The starting design was a nanobody modelled against an SRPBCC domain-containing protein from Streptomyces, with CDR1 on a target helix and CDR2 between that helix and nearby loops.

Target sequence: MPEDTLQPHGFTVHRTYPATTQEVFDAFLAVYGPQPEEWVLESQLDLRPGGRWWLRFAPPGVEPFTEDRRLTVVDPPGLLRYTARIDAPGNPAYETDVTLELTATPDGQTRLALTQTGFPDSELARIFEENWPGVLELAAQRLA

Starting nanobody: EVQLVESGGGLVQAGGSLRLSCVASGILVITRVMAWYRQPPGNERDWVATIFLAYKSYADSVKGRFTVSRDNAKNTLYLQMNSLEPEDTATYYCWDKRSNIWGQGTLVTVSS

The two are predicted to dock like this:
Amino acid sequence: MPEDTLQPHGFTVHRTYPATTQEVFDAFLAVYGPQPEEWVLESQLDLRPGGRWWLRFAPPGVEPFTEDRRLTVVDPPGLLRYTARIDAPGNPAYETDVTLELTATPDGQTRLALTQTGFPDSELARIFEENWPGVLELAAQRLA
Amino acid sequence: EVQLVESGGGLVQAGGSLRLSCVASGILVITRVMAWYRQPPGNERDWVATIFLAYKSYADSVKGRFTVSRDNAKNTLYLQMNSLEPEDTATYYCWDKRSNIWGQGTLVTVSS
């Protein structure tokens, strides 16, 4: 199995958008706004260094869980860093680090790199890595 | 307009495997709550599995045997069915929650 056995476990995902870095930054935040259509039940964001970004998720068939984020770097449009504490039923809570990097390309697009590290095991890391491409597509749909 | 087309059904011996497909148009499957249901002969539709992003859930009767997945490039939802039993015999439907659109179904018959 191709997995990272180094600790802490983590990954980086990439996506390019036909939009400015500020537009992509704003779309990333908006994906986590409250969505009565099923996965983000609550979202409370204090967008500043040291601020809190508290989220309650209820994807279909999954018991609701929370993600308590603490913003460590807020440098729009190019950089957002936060810790994310995930508290889901049936598991000990764990904390990861997320870094969102947005870089303008010469042709006016934006290259996104999202790195998340600190998972307690490779299975949890794989679940989040599998989830991010869909989240990034939701952001793309907001830019269209 | 949303359209869903299932395929991959057929006759299979108990213990065998099948992979069902649901090709979608009018939506992007990666962003939708989608599900597989099945309707056994003479019965109502029963929920089988749901997928949204990387989140998946299954009916107790199929856990460990069935896997829902998707191929985003083909905009297609899959149901991999292993260790099939005669009670899995049904017409299988895919469903998009937001539009409440169903496919026309694909028949799976599991012989003993």
């Amino acid at each position: 199995m191709p997995e990272d056995t180094l600790q802490p476990h983590g990954f980086t995902v990439h996506r390019t958008y036909p939009a400015t870095t500020q537009e992509v930054f704003d779309a990333f935040l908006a994906v986590y706004g409250p969505q009565p259509e099923e996965w983000v039940l609550e979202s409370q964001l204090d967008l500043r260094p040291g601020g809190r970004w508290w989220l309650r998720f209820a994807p279909p068939g999954v018991e609701p869980f929370t993600e308590d984020r603490r913003l460590t770097v807020v440098d729009p449009p190019g950089l957002l860093r936060y810790t994310a504490r995930i508290d889901a039923p049936g598991n000990p809570a764990y904390e990861t680090d997320v870094t969102l990097e947005l870089t303008a390309t010469p042709d006016g697009q934006t290259r996104l790199a999202l790195t998340q590290t600190g998972f307690p095991d490779s299975e949890l890391a794989r679940i989040f890595e599998e989830n991010w491409p869909g989240v990034l597509e939701l952001a793309a749909q907001r830019l269209a | 307009e949303v359209q869903l087309v299932e395929s991959g059904g057929g006759l299979v011996q108990a213990g065998g495997s099948l992979r069902l497909s649901c090709v979608a148009s009018g939506i992007l499957v990666i962003t939708r709550v989608m599900a597989w249901y099945r309707q056994p002969p003479g019965n109502e539709r029963d929920w089988v599995a749901t997928i949204f992003l990387a989140y998946k859930s299954y009916a107790d009767s199929v856990k460990g045997r069935f896997t829902v997945s998707r191929d985003n490039a083909k905009n297609t939802l899959y149901l991999q069915m292993n260790s099939l039993e005669p009670e899995d015999t049904a017409t299988y439907y895919c469903w998009d929650k937001r539009s409440n659109i169903w496919g026309q179904g694909t028949l799976v018959t599991v012989s003993s």

Numbering runs sequentially along each chain and follows no antibody scheme. The binder's Leu28, Ile30 and Thr31 lay along the target helix around Glu137. Its Phe52, Leu53 and Tyr55 met a largely nonpolar patch that included the target's Trp39, Pro60 and Phe65.

All structures and outcomes here were computed, not measured. Each variant was made from, and compared with, the best design so far, called the template.

## Positions 31 and 98

The first variant had asparagine in place of Thr31, which touched the target's Glu137, Leu138 and Gln141, and tyrosine in place of Arg98, which had no steady partner. Predicted binding was weaker. No reliable pose emerged, so the cause was unclear.

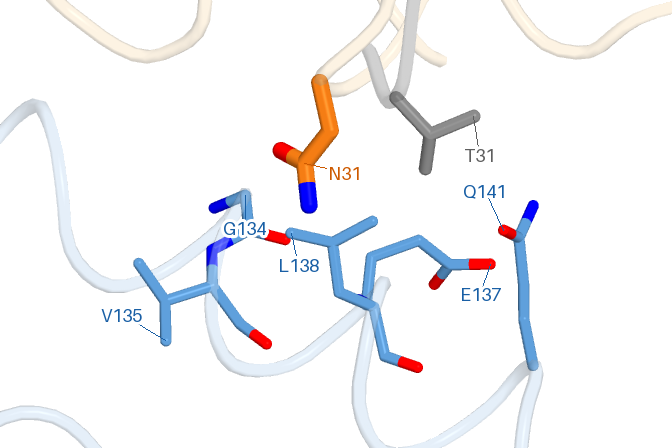
Asparagine in place of Thr31, overlaid on the earlier pose near target Glu137 and Leu138, with the old side chain gray, the new orange and target residues blue. In every panel, a dashed line is a polar contact in that particular model; the text goes by what most predictions agree on, which may be fewer bonds.

## Positions 53 and 55

Phenylalanine went in place of both Leu53, which touched the target's Trp39, Asn131 and Gly134, and Tyr55, which touched its Pro59, Val62 and Phe65. The modelled interaction got stronger, and this variant became the template. Both rings kept the old contacts, with Phe53 adding target Val135 and Phe55 adding target Asn131. A larger side chain and a lost hydroxyl could each suit this nonpolar patch, but their effects were not separated.

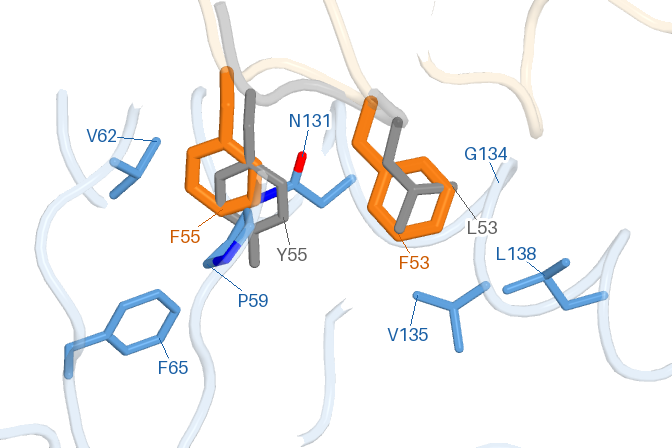
Phenylalanine at binder positions 53 and 55, with target Val62, Phe65, Asn131 and Val135.

## Position 97

Arginine was put in place of Lys97, which by now had no steady contact. The predicted effect was positive, and the edit was kept. Arg97 formed a salt bridge with target Glu37 and a hydrogen bond to its backbone, while the binder's Arg98 lost a salt bridge to target Glu38. Arginine's broad charged group probably engaged this acidic loop better than lysine's single amine.

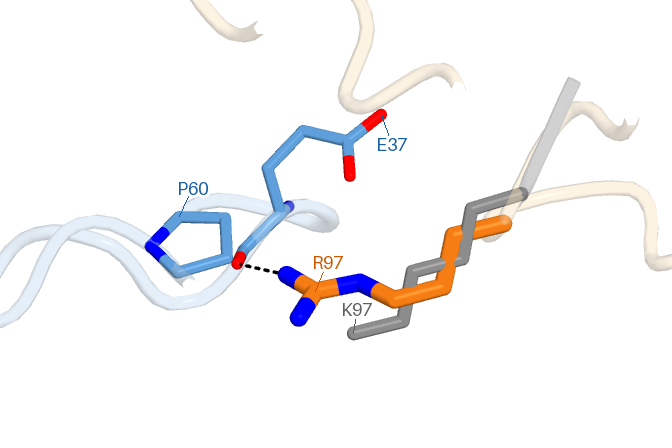
Arginine in place of Lys97, with target Glu37 and Pro60.

## Position 57

Tyrosine was tried in place of Ser57, which rested on target Gly61. Predicted binding was about the same, so the template stood. The pose shifted: Tyr57 met target Pro59 and Val62, and the binder's Trp47 reached target Pro60 and Gly61. Lost contacts with the target's Glu37 and Glu137 may have offset these gains.

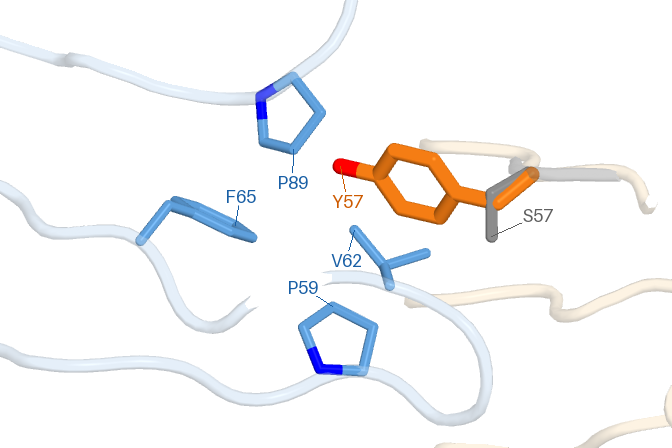
Tyrosine in place of Ser57 near target Pro59 and Val62, with the old binder overlaid on the new pose.

## Positions 28 and 55

This variant had phenylalanine in place of Leu28, which lay against target Glu137, and isoleucine in place of Phe55, which touched target Pro59, Val62, Phe65 and Asn131. It was a poorer predicted binder. Phe28 only grazed the helix, and Ile55 no longer reached target Phe65 or Asn131. Either loss of packing could have been responsible.

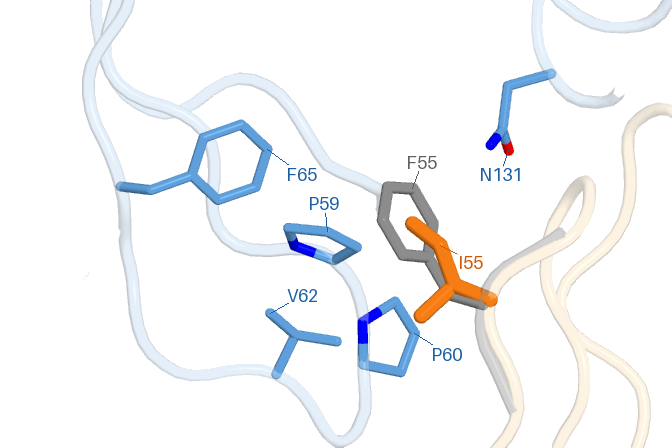
Isoleucine in place of Phe55, with target Pro59, Val62, Phe65 and Asn131.

## Position 57 again

Glycine went in place of Ser57, the neighbour of target Gly61. The modelled interaction got much weaker. Gly57 hardly touched the target, and the binder's Val33 and Phe52 lost contact with target Glu37. Glycine's flexibility may have loosened the strand supporting CDR2.

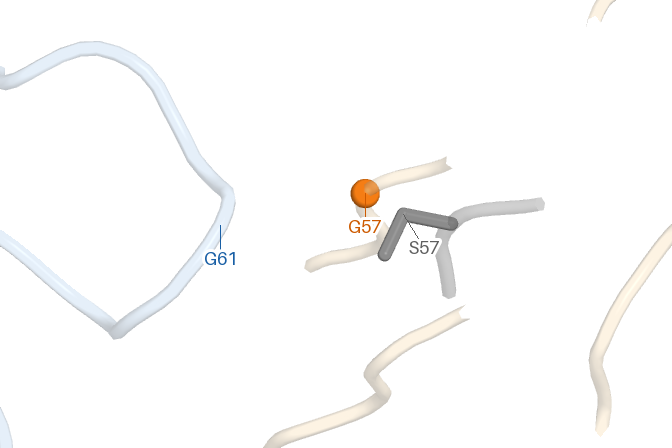
Glycine in place of Ser57, with target Gly61.

## Positions 32 and 52

Lysine was put in place of Arg32, which brushed target Glu37, and tyrosine in place of Phe52, which touched target Glu37, Trp39, Pro59 and Pro60. The predicted effect was strongly negative. Neither new residue held target Glu37, and the binder's Arg97 lost its hydrogen bond to that backbone. The added hydroxyl may have fitted badly among nonpolar rings, though the lysine could also have disturbed this region.

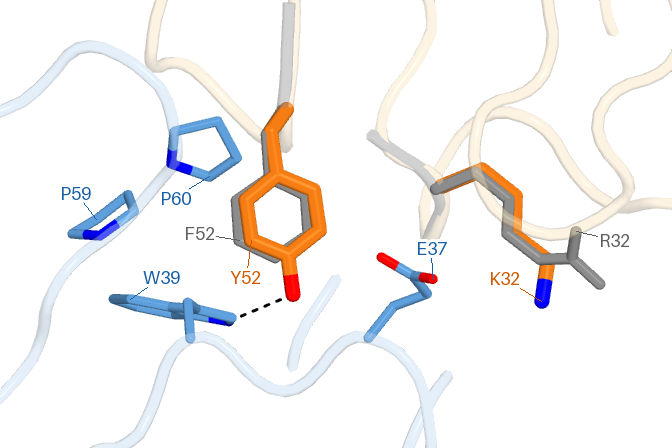
Tyrosine in place of Phe52 and lysine in place of Arg32, with target Glu37, Trp39 and Pro60.

## Positions 53 and 54

Leucine went in place of Phe53, which touched target Trp39, Asn131, Gly134 and Val135. Glycine went in place of Ala54, which touched target Glu130 and hydrogen-bonded through its backbone to target Asn131. Predicted binding was far weaker. Leu53 kept the same partners and Gly54 kept the hydrogen bond, but contact with target Glu130 and some packing on target Glu37 disappeared. Two smaller side chains probably left a looser, more flexible loop.

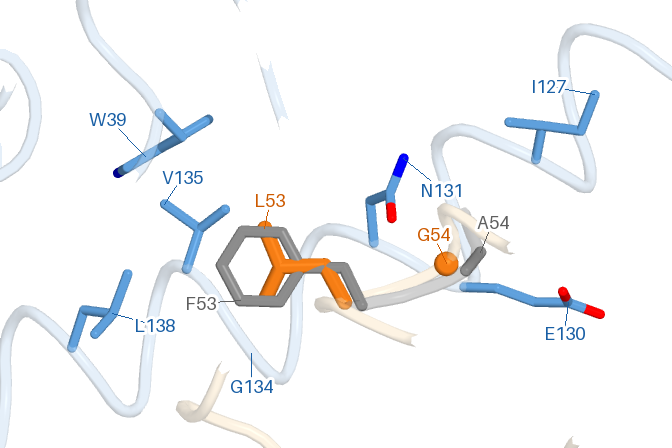
Leucine in place of Phe53 and glycine in place of Ala54, with target Trp39, Glu130 and Asn131.

## Positions 31 and 57

The next variant had methionine in place of Thr31, which touched target Glu137 and Leu138, and lysine in place of Ser57, beside target Gly61. It was a much poorer predicted binder. Its pose was too uncertain for contacts to explain the result.

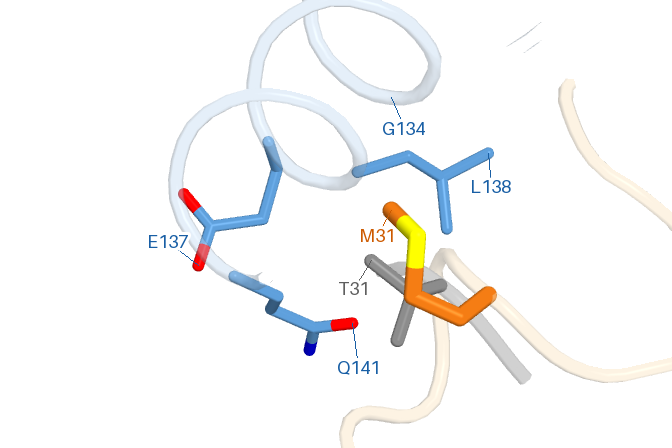
Methionine in place of Thr31, with target Glu137, Leu138 and Gln141.

## Position 28

Arginine was tried in place of Leu28, which lay against target Glu137. The predicted effect was neutral, and the leucine stayed. Arg28 formed a salt bridge with that glutamate. Such a pair must shed water to form, so it may have been worth no more than the packing it replaced.

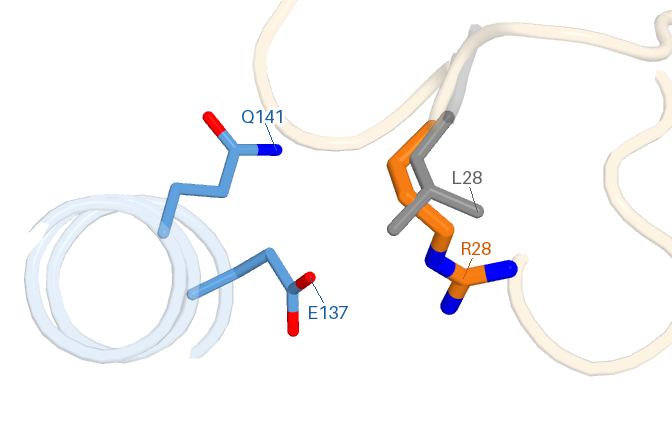
Arginine in place of Leu28, with target Glu137 and Gln141.

## Position 53

Methionine went in place of Phe53, which touched target Trp39, Asn131, Gly134 and Val135. The modelled interaction was essentially unchanged, and the template was retained. Met53 gave up target Trp39 but reached target Leu138, suggesting that a long nonpolar chain could stand in for the ring.

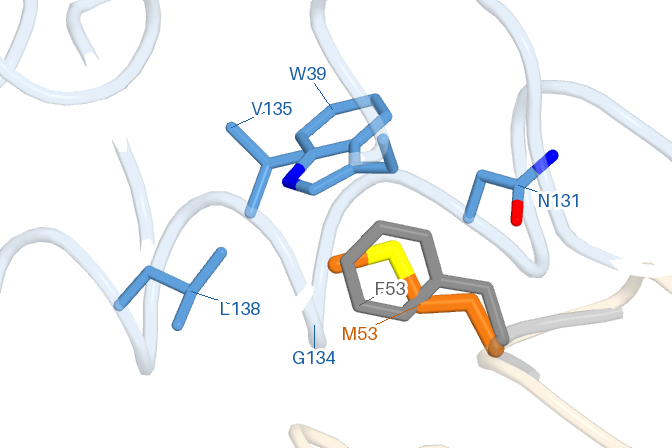
Methionine in place of Phe53, with target Trp39, Val135 and Leu138.

## Positions 56 and 57

Isoleucine was put in place of Lys56, which had no steady contact, and tyrosine in place of Ser57, next to target Gly61. Predicted binding was stronger, making this the new template. The pose shifted, bringing Tyr57 onto target Pro59, Val62, Phe65 and Pro89, and the binder's Trp47 onto target Gly61 and Val62. Its Phe55 now lay among target Phe65, Ile86, Ala88 and Phe128.

Tyrosine alone had been neutral, so Ile56 evidently mattered in this pairing despite having no steady target contact. Its preference for extended backbone may have helped position the neighbouring rings.

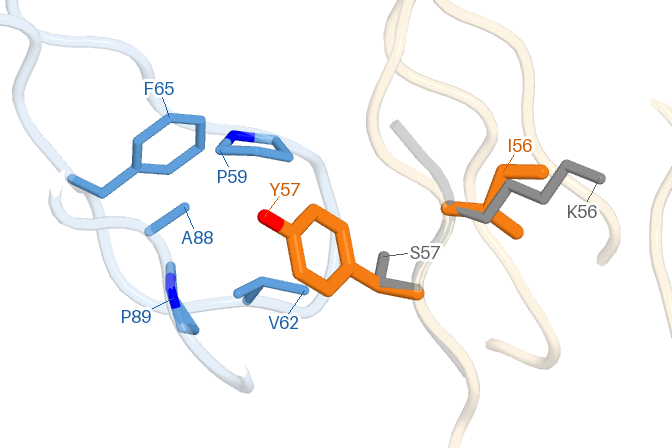
Isoleucine in place of Lys56 and tyrosine in place of Ser57 near target Phe65 and Pro89, with the old binder overlaid on the new pose.

## Positions 53 and 57

Leucine went in place of Phe53, now against target Trp39, Val135 and Leu138, and lysine in place of Tyr57, which covered target Pro59, Val62, Phe65 and Pro89. The modelled interaction got far weaker. The pose moved again: Leu53 lost target Val135 and Leu138, Lys57 touched only target Gly61, and the binder's Trp47 pulled away. Removing both rings probably cost more packing than new CDR1 contacts with the helix could repay.

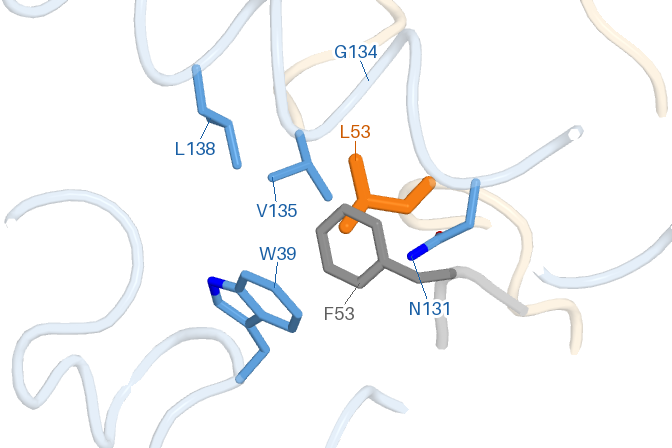
Leucine in place of Phe53, with target Trp39, Val135 and Leu138.

## Positions 30 and 55

This variant had leucine in place of Ile30, which touched target Pro133 and Gly134, and tryptophan in place of Phe55, which touched target Phe65, Ile86, Ala88 and Phe128. The predicted effect was large and negative. Leu30 kept its partners and Trp55 lost only target Ala88, so the contacts explained little.

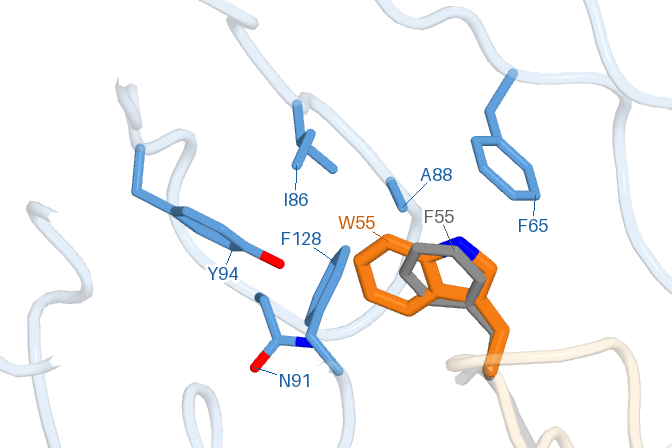
Tryptophan in place of Phe55, with target Phe65, Ile86, Ala88 and Phe128.

## Position 55

Tryptophan alone was put in place of Phe55, amid target Phe65, Ile86, Ala88 and Phe128. Predicted binding held about level, and phenylalanine stayed. Trp55 kept all those partners, so the pocket apparently accepted either ring. This pointed to Leu30, alone or combined with tryptophan, as the cause of the previous loss. Isoleucine's branching may fit the helix better.

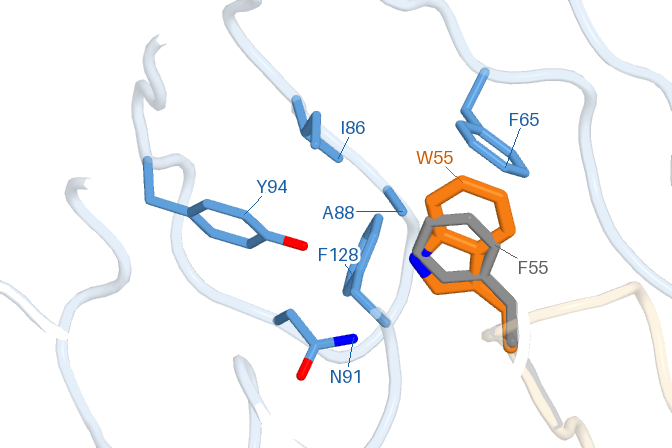
Tryptophan in place of Phe55 as a single edit, with target Phe65, Ile86 and Phe128.

## The final design

The best design carried Phe53, Phe55, Ile56, Tyr57 and Arg97. It was a far better predicted binder than the start, with a confidently modelled interface.

Final nanobody: EVQLVESGGGLVQAGGSLRLSCVASGILVITRVMAWYRQPPGNERDWVATIFFAFIYYADSVKGRFTVSRDNAKNTLYLQMNSLEPEDTATYYCWDRRSNIWGQGTLVTVSS

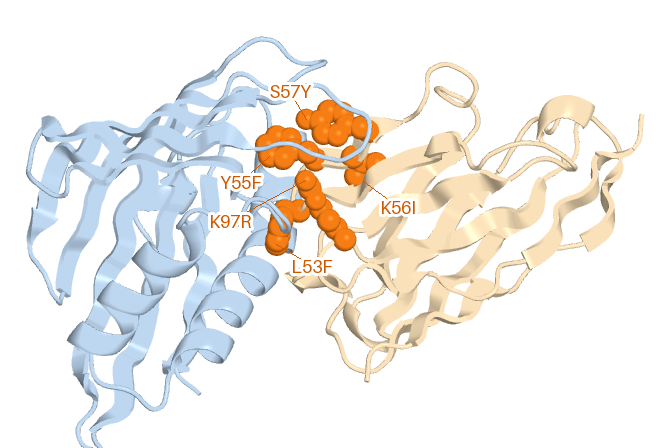
The final complex, with the target pale blue, the binder pale orange and changed side chains as orange spheres.

## What the target wants

The predictions favored a nonpolar, largely aromatic CDR2. The binder's Phe52 lay against target Trp39, Phe57, Pro59 and Phe65. Position 53 suited phenylalanine or methionine near target Val135 and Leu138, and position 55 suited phenylalanine or tryptophan in the pocket by target Ile86 and Phe128. Tyrosine at 57 covered the target's proline-containing loops and helped when paired with Ile56.

Arginine was favored at binder position 97, facing the target's acidic Glu37 and Glu38. Along the helix, the predictions supported keeping the binder's Ile30 and Thr31, while position 28 accepted leucine or arginine.

Glycine at binder position 57 was the clearest edit to avoid. Lysine there, leucine at 30, replacements of Thr31, Lys32 with Tyr52, Leu53 with Gly54, and Phe28 with Ile55 were also disfavored, although all were tested only in paired edits.